# Nanobody substitutions against an acyl carrier protein

The target was an acyl carrier protein from unclassified Elusimicrobiota.

Target sequence: MTREEIVEEVNKILAEQFELDPAGLKEPGTKLQEELGLDSLDAVDIVVTMEKKFGCRIQEAEAREIRTLNQLYDCINKLKNP

Starting nanobody, numbered sequentially along the chain: QVQLQESGGGLVQPGGSLRLSCAASGSIFDIYLSGWYRQTPGNQRELVATIRRNGYEQYADSLKGRFTISRENAENTVYLQMNSLKPEDTAIYYCKYRIFSTDEGSPDYWGQGTQVTVSS

The predicted pose of the binder on its target:
């Protein structure tokens, strides 16, 4: 998958399943907790959802480093395109 | 079984106010998102407002400043305060709770809807 395809799929999931405004997902530097209101339970749910969607495994240490949209995209891109 | 019951709808004059409430019957655990949606005939349900467990609120852009969502944590009740009501706010209003789960996805529970009618 290209990085652009990953970004589009991730943002679709965030808007549809996590009830986030698509307008708030346009900036890759957007902070998940501070700017989108996603807490630690949301983080677990997001990780599980992305693992199922992309058929990958996100380790706890990797998940803890994800704080922005761009970092979420980077994590999935690295796992899909090693 | 979990059921959500909306109340507080009705007929109101333009410029008026209503307060909707949504209470759950049954045992509900791990509610992490609550919200209000509305639907007019021939259209899809549209988001009105959501509130997350950590208190983060989100509103449809067209409704900012007129509607306020709030939650009573001890009672599993969510409220929608609607002020400065306009005829275009006439709709069936639905509450939704989303329950956190790692096993089955995050299931949604919907109310049956309450009618709000704004006319002179």
């Amino acid at each position: 998958m290209t990085r652009e395809e990953i970004v589009e799929e991730v943002n679709k999931i965030l808007a549809e399943q996590f009830e986030l405004d698509p307008a708030g997902l346009k900036e890759p530097g957007t902070k998940l907790q501070e700017e989108l209101g996603l807490d630690s339970l949301d983080a677990v749910d997001i990780v599980v959802t992305m693992e199922k969607k992309f058929g990958c495994r996100i380790q706890e240490a990797e998940a803890r480093e994800i704080r922005t949209l761009n970092q979420l995209y980077d994590c999935i891109n690295k796992l899909k395109n090693p | 079984q979990v059921q959500l019951q909306e109340s507080g709808g009705g007929l109101v004059q333009p410029g008026g106010s209503l307060r909707l409430s949504c209470a759950a019957s049954g045992s509900i655990f791990d509610i992490y998102l609550s919200g209000w949606y509305r639907q007019t005939p021939g259209n899809q349900r549209e988001l009105v407002a959501t509130i997350r467990r950590n208190g983060y609120e989100q509103y449809a852009d067209s409704l900012k400043g007129r509607f306020t969502i709030s939650r009573e944590n001890a009672e599993n009740t969510v409220y929608l305060q609607m002020n400065s009501l306009k005829p275009e706010d006439t709709a069936i209003y639905y509450c939704k709770y989303r329950i956190f789960s790692t096993d089955e996805g995050s299931p949604d529970y919907w109310g049956q809807g309450t009618q709000v009618t704004v006319s002179s």

All structures and binding outcomes here were predicted by computer, not measured.

## Round 1: tyrosine 32 to lysine, asparagine 54 to tyrosine

Predicted affinity was lower with this CDR1 and CDR2 pair than with the starting design. The binder's Tyr32 had packed against target Asp42 and hydrogen-bonded to Asp45, while its Asn54 had bonded to the target's Gly37 backbone. The variant could not be placed reliably, and neither substitution could be blamed alone.

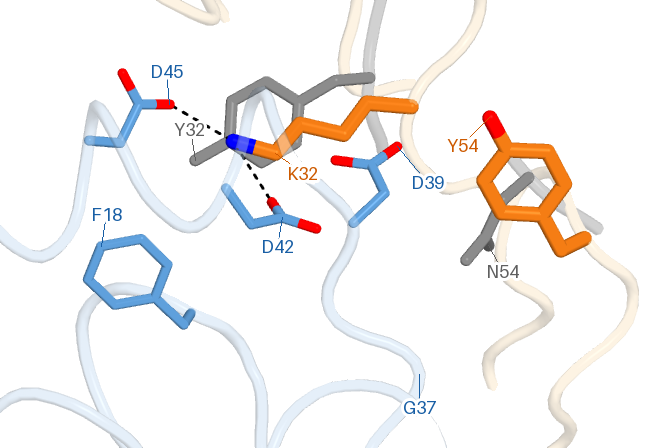
Tyrosine 32 to lysine and asparagine 54 to tyrosine near target Gly37, Asp42 and Asp45, with old side chains gray, new ones orange and target residues blue. These views use one predicted model apiece and draw its polar contacts as dashes; the text goes by what most predictions agree on, which may be fewer bonds.

## Round 2: arginine 52 to lysine

This CDR2 substitution was expected to hurt binding. The arginine had formed a salt bridge with target Asp42 and a hydrogen bond to the Phe18 backbone. Lysine kept the charge but gave no dependable pose, suggesting that arginine's broad, forked tip was needed to serve both partners.

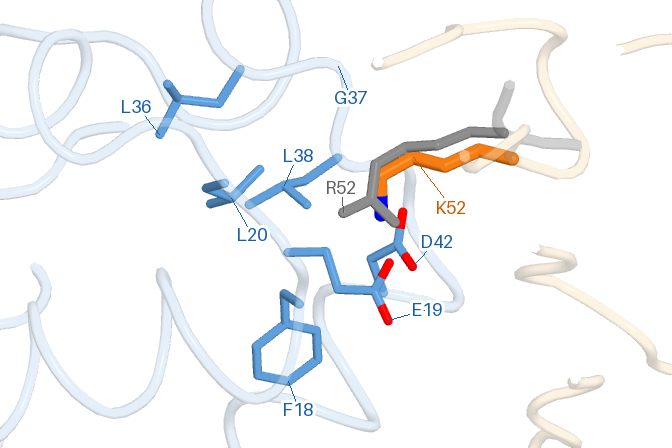
Arginine 52 to lysine near target Phe18 and Asp42.

## Round 3: arginine 52 to glycine, phenylalanine 100 to leucine

Together these lowered predicted affinity. Glycine removed the side chain linking target Phe18 and Asp42, while leucine replaced a CDR3 ring that had rested on target Leu41 and Val44. The binding orientation became uncertain, and the leucine's share was unknown.

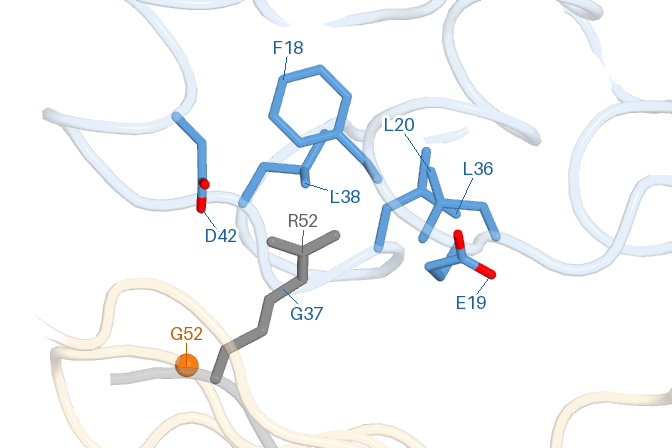
Arginine 52 to glycine near target Phe18 and Asp42.

## Round 4: tyrosine 32 to threonine

Predicted affinity was much higher, and this variant became the incumbent. Threonine gave up the tyrosine's contacts with target Asp42 and Asp45 and packed against Leu41 instead. The binder's Arg53 also gained packing against target Asp39. A compact side chain with a methyl group may have suited the greasy leucine and let the neighboring loop settle closer.

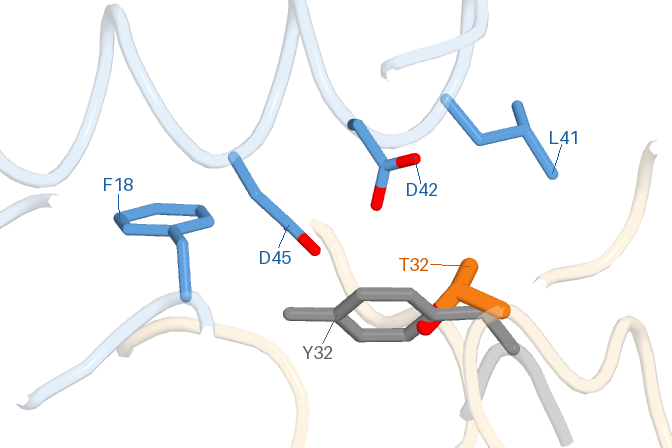
Tyrosine 32 to threonine near target Leu41, Asp42 and Asp45.

## Round 5: serine 106 to glycine

Glycine at this CDR3 position was expected to hurt considerably. Serine had hydrogen-bonded to target Asp45, and glycine did so through its backbone. Elsewhere, the binder's Arg98 gained a salt bridge to Asp45, but its Tyr56 lost contacts with target Glu35 and Leu36, and its Arg53 lost packing against Asp39. Removing the hydroxyl may have shifted the whole fit.

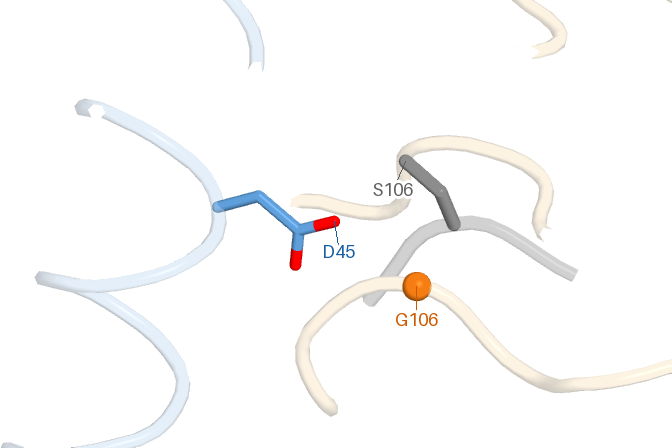
Serine 106 to glycine beside target Asp45.

## Round 6: tyrosine 56 to phenylalanine, glutamine 58 to arginine

This CDR2 pair raised predicted affinity sharply, and both substitutions entered the incumbent. Phenylalanine lost the tyrosine's hydrogen bond to the target's Glu35 backbone but extended its packing from Glu35, Leu36 and Gly37 to Glu34. Arginine kept the glutamine's bond to the target's Glu19 backbone, dropped the one to Asp21, and lay along Glu19, Leu20 and Asp21. Positive charge plausibly suited that acidic loop, though neither substitution was tested alone.

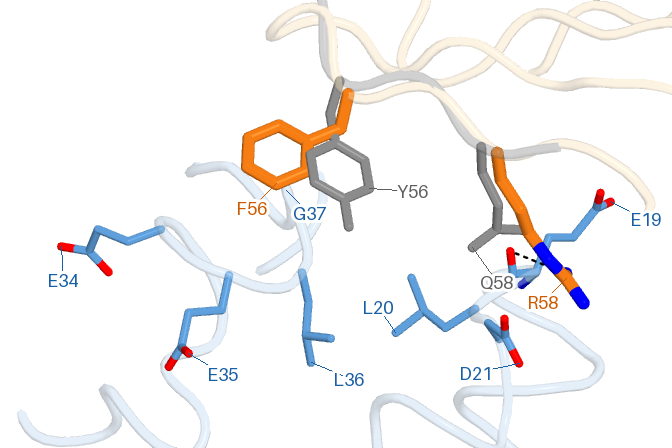
Tyrosine 56 to phenylalanine and glutamine 58 to arginine near target Glu19 to Asp21 and Glu34 to Gly37.

## Round 7: proline 107 to valine

Valine left predicted affinity below the incumbent's. Neither residue at this CDR3 position touched the target consistently. The binder's Phe100 gained packing against target Asp45, but its Arg98 lost the salt bridge to Glu19, so the rigid proline may have held the loop in shape.

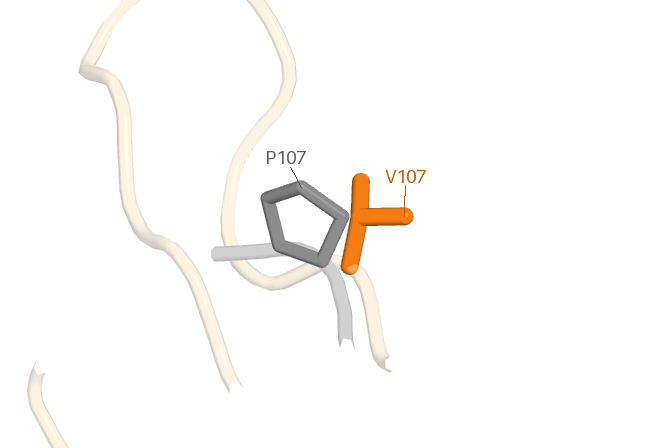
Proline 107 to valine, with no target residue close enough to draw.

## Round 8: aspartate 30 to glutamate, serine 106 to asparagine

These substitutions were expected to hurt. In CDR1, glutamate packed against target Leu41 just as aspartate had. Asparagine touched target Asp45 but lacked the serine's hydrogen bond, a plausible cause that the pairing left unproven.

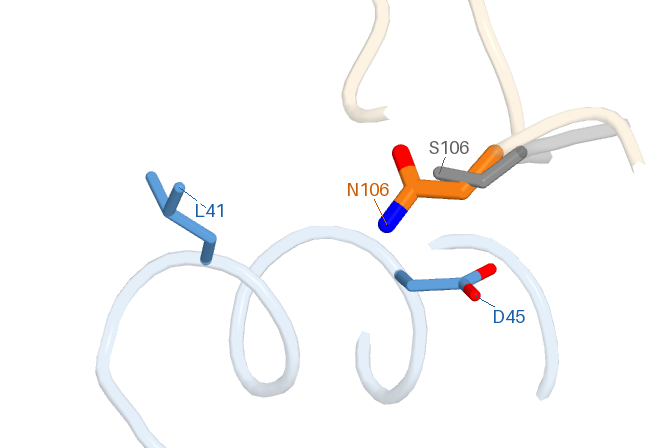
Serine 106 to asparagine near target Leu41 and Asp45.

## Round 9: arginine 98 to glutamine, phenylalanine 100 to valine

Predicted affinity fell steeply with this CDR3 pair. Glutamine preserved the arginine's hydrogen bond to the target's Gln17 backbone but not its salt bridge to Glu19. Valine touched target Leu41 and Asp45, losing the ring's contact with Val44. Either loss could have mattered, and a new backbone bond from binder Asp103 to target Lys52 did not compensate.

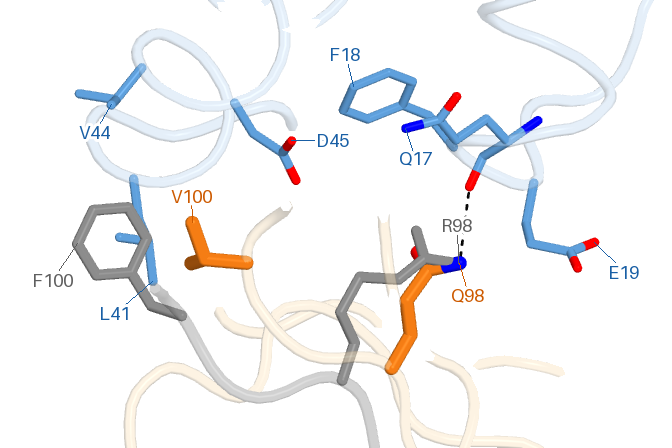
Arginine 98 to glutamine and phenylalanine 100 to valine near target Gln17, Glu19, Leu41 and Val44.

## Round 10: phenylalanine 56 to methionine

Methionine gave a lower predicted affinity. It still covered target Glu35, Leu36 and Gly37 but missed Glu34, and the binder's Asn54 lost its bond to the Gly37 backbone. A flat ring probably fitted this surface better than a flexible chain.

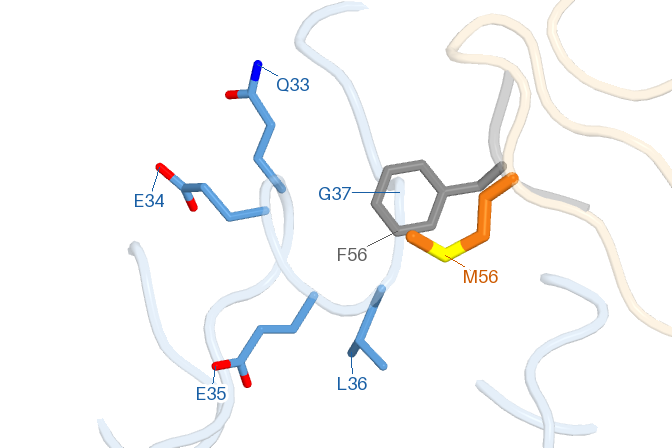
Phenylalanine 56 to methionine beside target Glu34 to Gly37.

## Round 11: arginine 53 to serine, serine 106 to arginine

The combination was expected to hurt badly. At CDR2 position 53, a salt bridge to target Asp39 and packing against Asp39 and Leu41 shrank to a hydrogen bond with Asp39. The new Arg106 formed a salt bridge with target Asp45, bonded to Gln17 and Thr49, and touched Phe18. The loss at 53, the bulk at 106, or both may have outweighed those gains.

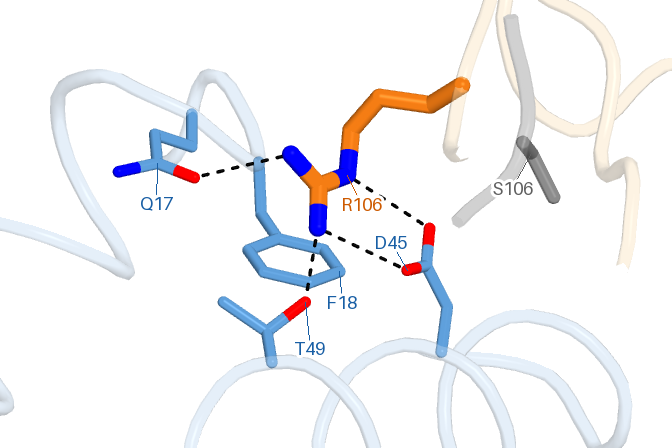
Serine 106 to arginine among target Gln17, Phe18, Asp45 and Thr49.

## Round 12: asparagine 54 to serine

Serine was expected to help, and it was carried forward into a new incumbent. Like asparagine, it packed against target Gly37 and bonded to its backbone. The binder's Phe100 gained contact with target Asp45, while its Arg52 lost contact with Gly37. These small shifts did not clearly explain the gain.

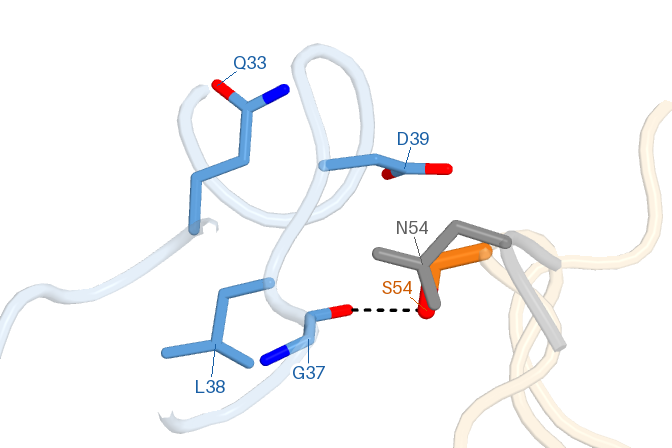
Asparagine 54 to serine near target Gly37 and Asp39.

## Round 13: serine 106 to valine

Predicted affinity was lower with valine. Lacking a hydroxyl, it lost the bond to target Asp45 and made no lasting contact. The salt bridge from binder Arg98 to target Glu19 also disappeared, hinting that the serine helped position CDR3.

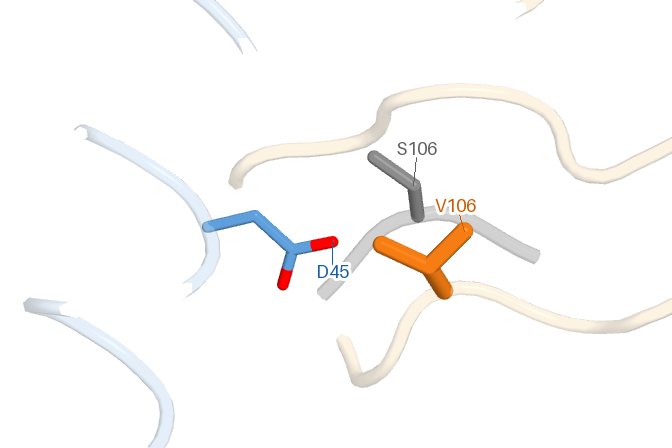
Serine 106 to valine near target Asp45.

## Round 14: arginine 52 to alanine, aspartate 103 to asparagine

A large drop in predicted affinity followed, and the pose was unreliable. The binder's Asp103, in CDR3, had only grazed target Val48 and Lys52, whereas its Arg52 had held Phe18 and Asp42. Given round 2, losing the arginine was the likelier cause.

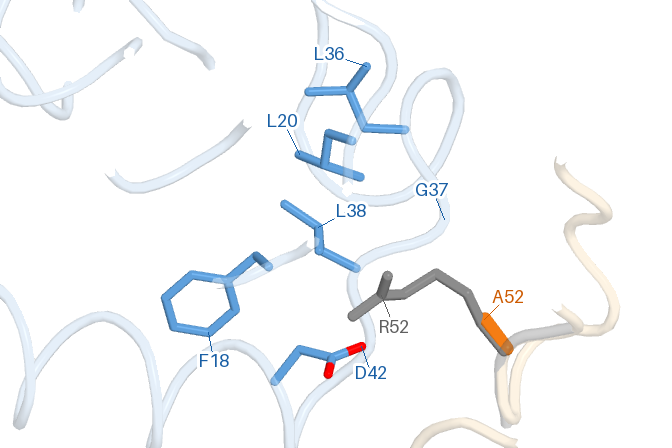
Arginine 52 to alanine near target Phe18 and Asp42, with the variant laid onto the earlier design's pose.

## Round 15: arginine 58 to methionine, serine 106 to arginine

Predicted affinity was far lower for this pair. Methionine kept the packing against target Leu20 and Asp21 but lost the charge and the bond to the Glu19 backbone, and binder Phe56 slipped off target Glu34. Arg106 again engaged target Gln17, Phe18, Asp45 and Thr49. Its presence in both this round and round 11 made it suspect, though it was never isolated.

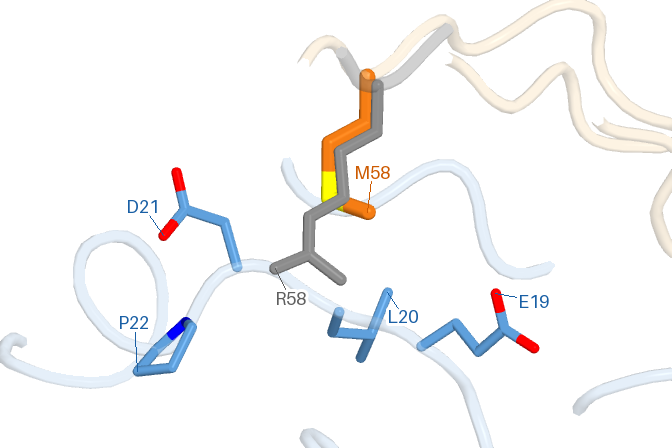
Arginine 58 to methionine beside target Glu19, Leu20 and Asp21.

## Round 16: arginine 98 to tyrosine

Tyrosine was expected to hurt severely. It kept the bond to the target's Gln17 backbone but lost the Glu19 salt bridge, as glutamine had. The binder's Ser54 and Phe56 also lost packing against target Gly37 and Glu34, respectively. Both replacements pointed to positive charge as the important feature at position 98.

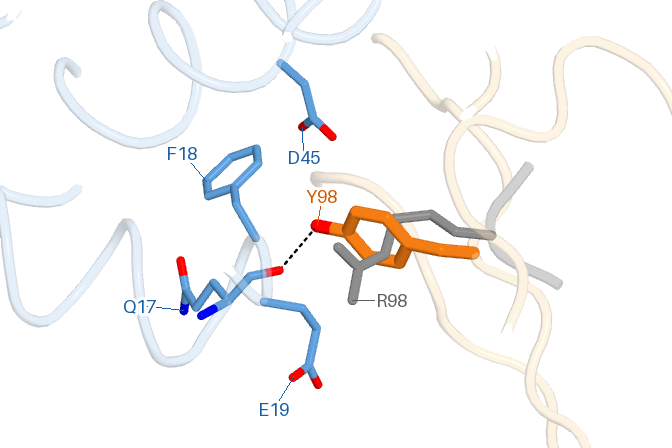
Arginine 98 to tyrosine near target Gln17 and Glu19.

## What the predictions favored

The best design was the round 12 incumbent, carrying Thr32, Ser54, Phe56 and Arg58. Its interface was modelled with confidence, and its predicted affinity was much higher than the starting design's.

Final sequence: QVQLQESGGGLVQPGGSLRLSCAASGSIFDITLSGWYRQTPGNQRELVATIRRSGFERYADSLKGRFTISRENAENTVYLQMNSLKPEDTAIYYCKYRIFSTDEGSPDYWGQGTQVTVSS

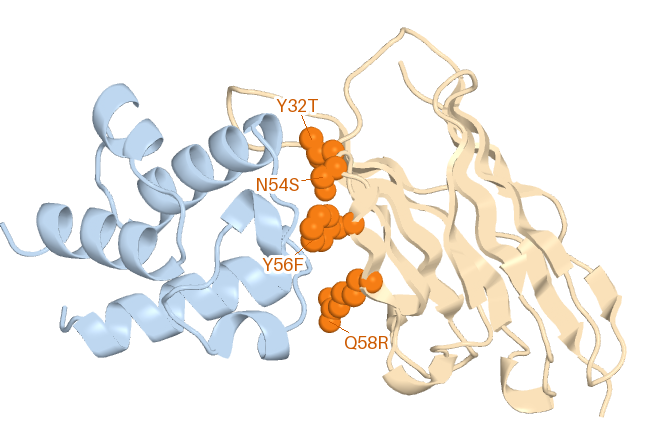
The final complex, with the target pale blue, the binder pale orange and side chains that differ from the start as orange spheres.

The predictions favored meeting this acidic target with well-placed arginines. The strongest cases were binder Arg52, spanning target Asp42 and the Phe18 backbone, and binder Arg98, paired with Glu19. Binder Arg53 at target Asp39 and Arg58 along Glu19 to Asp21 fitted the pattern, but were changed only in pairs. The binder's Leu33, Tyr37 and Lys96 also met target Glu19 and went untested.

Around these charges, the predictions favored a compact threonine at binder position 32 against target Leu41, and small hydrogen-bonding serines at 54 and 106 for Gly37 and Asp45. They also favored an aromatic ring at 56 over target Glu34 to Gly37. Binder Phe100 covered target Leu41 and Val44, with its support coming only from paired substitutions.

The substitutions to avoid, on these predictions, were any replacement of binder Arg52, even lysine, neutral residues at 98, and changes to Ser106 or Pro107. Extra contacts or positive charge alone did not guarantee higher predicted affinity.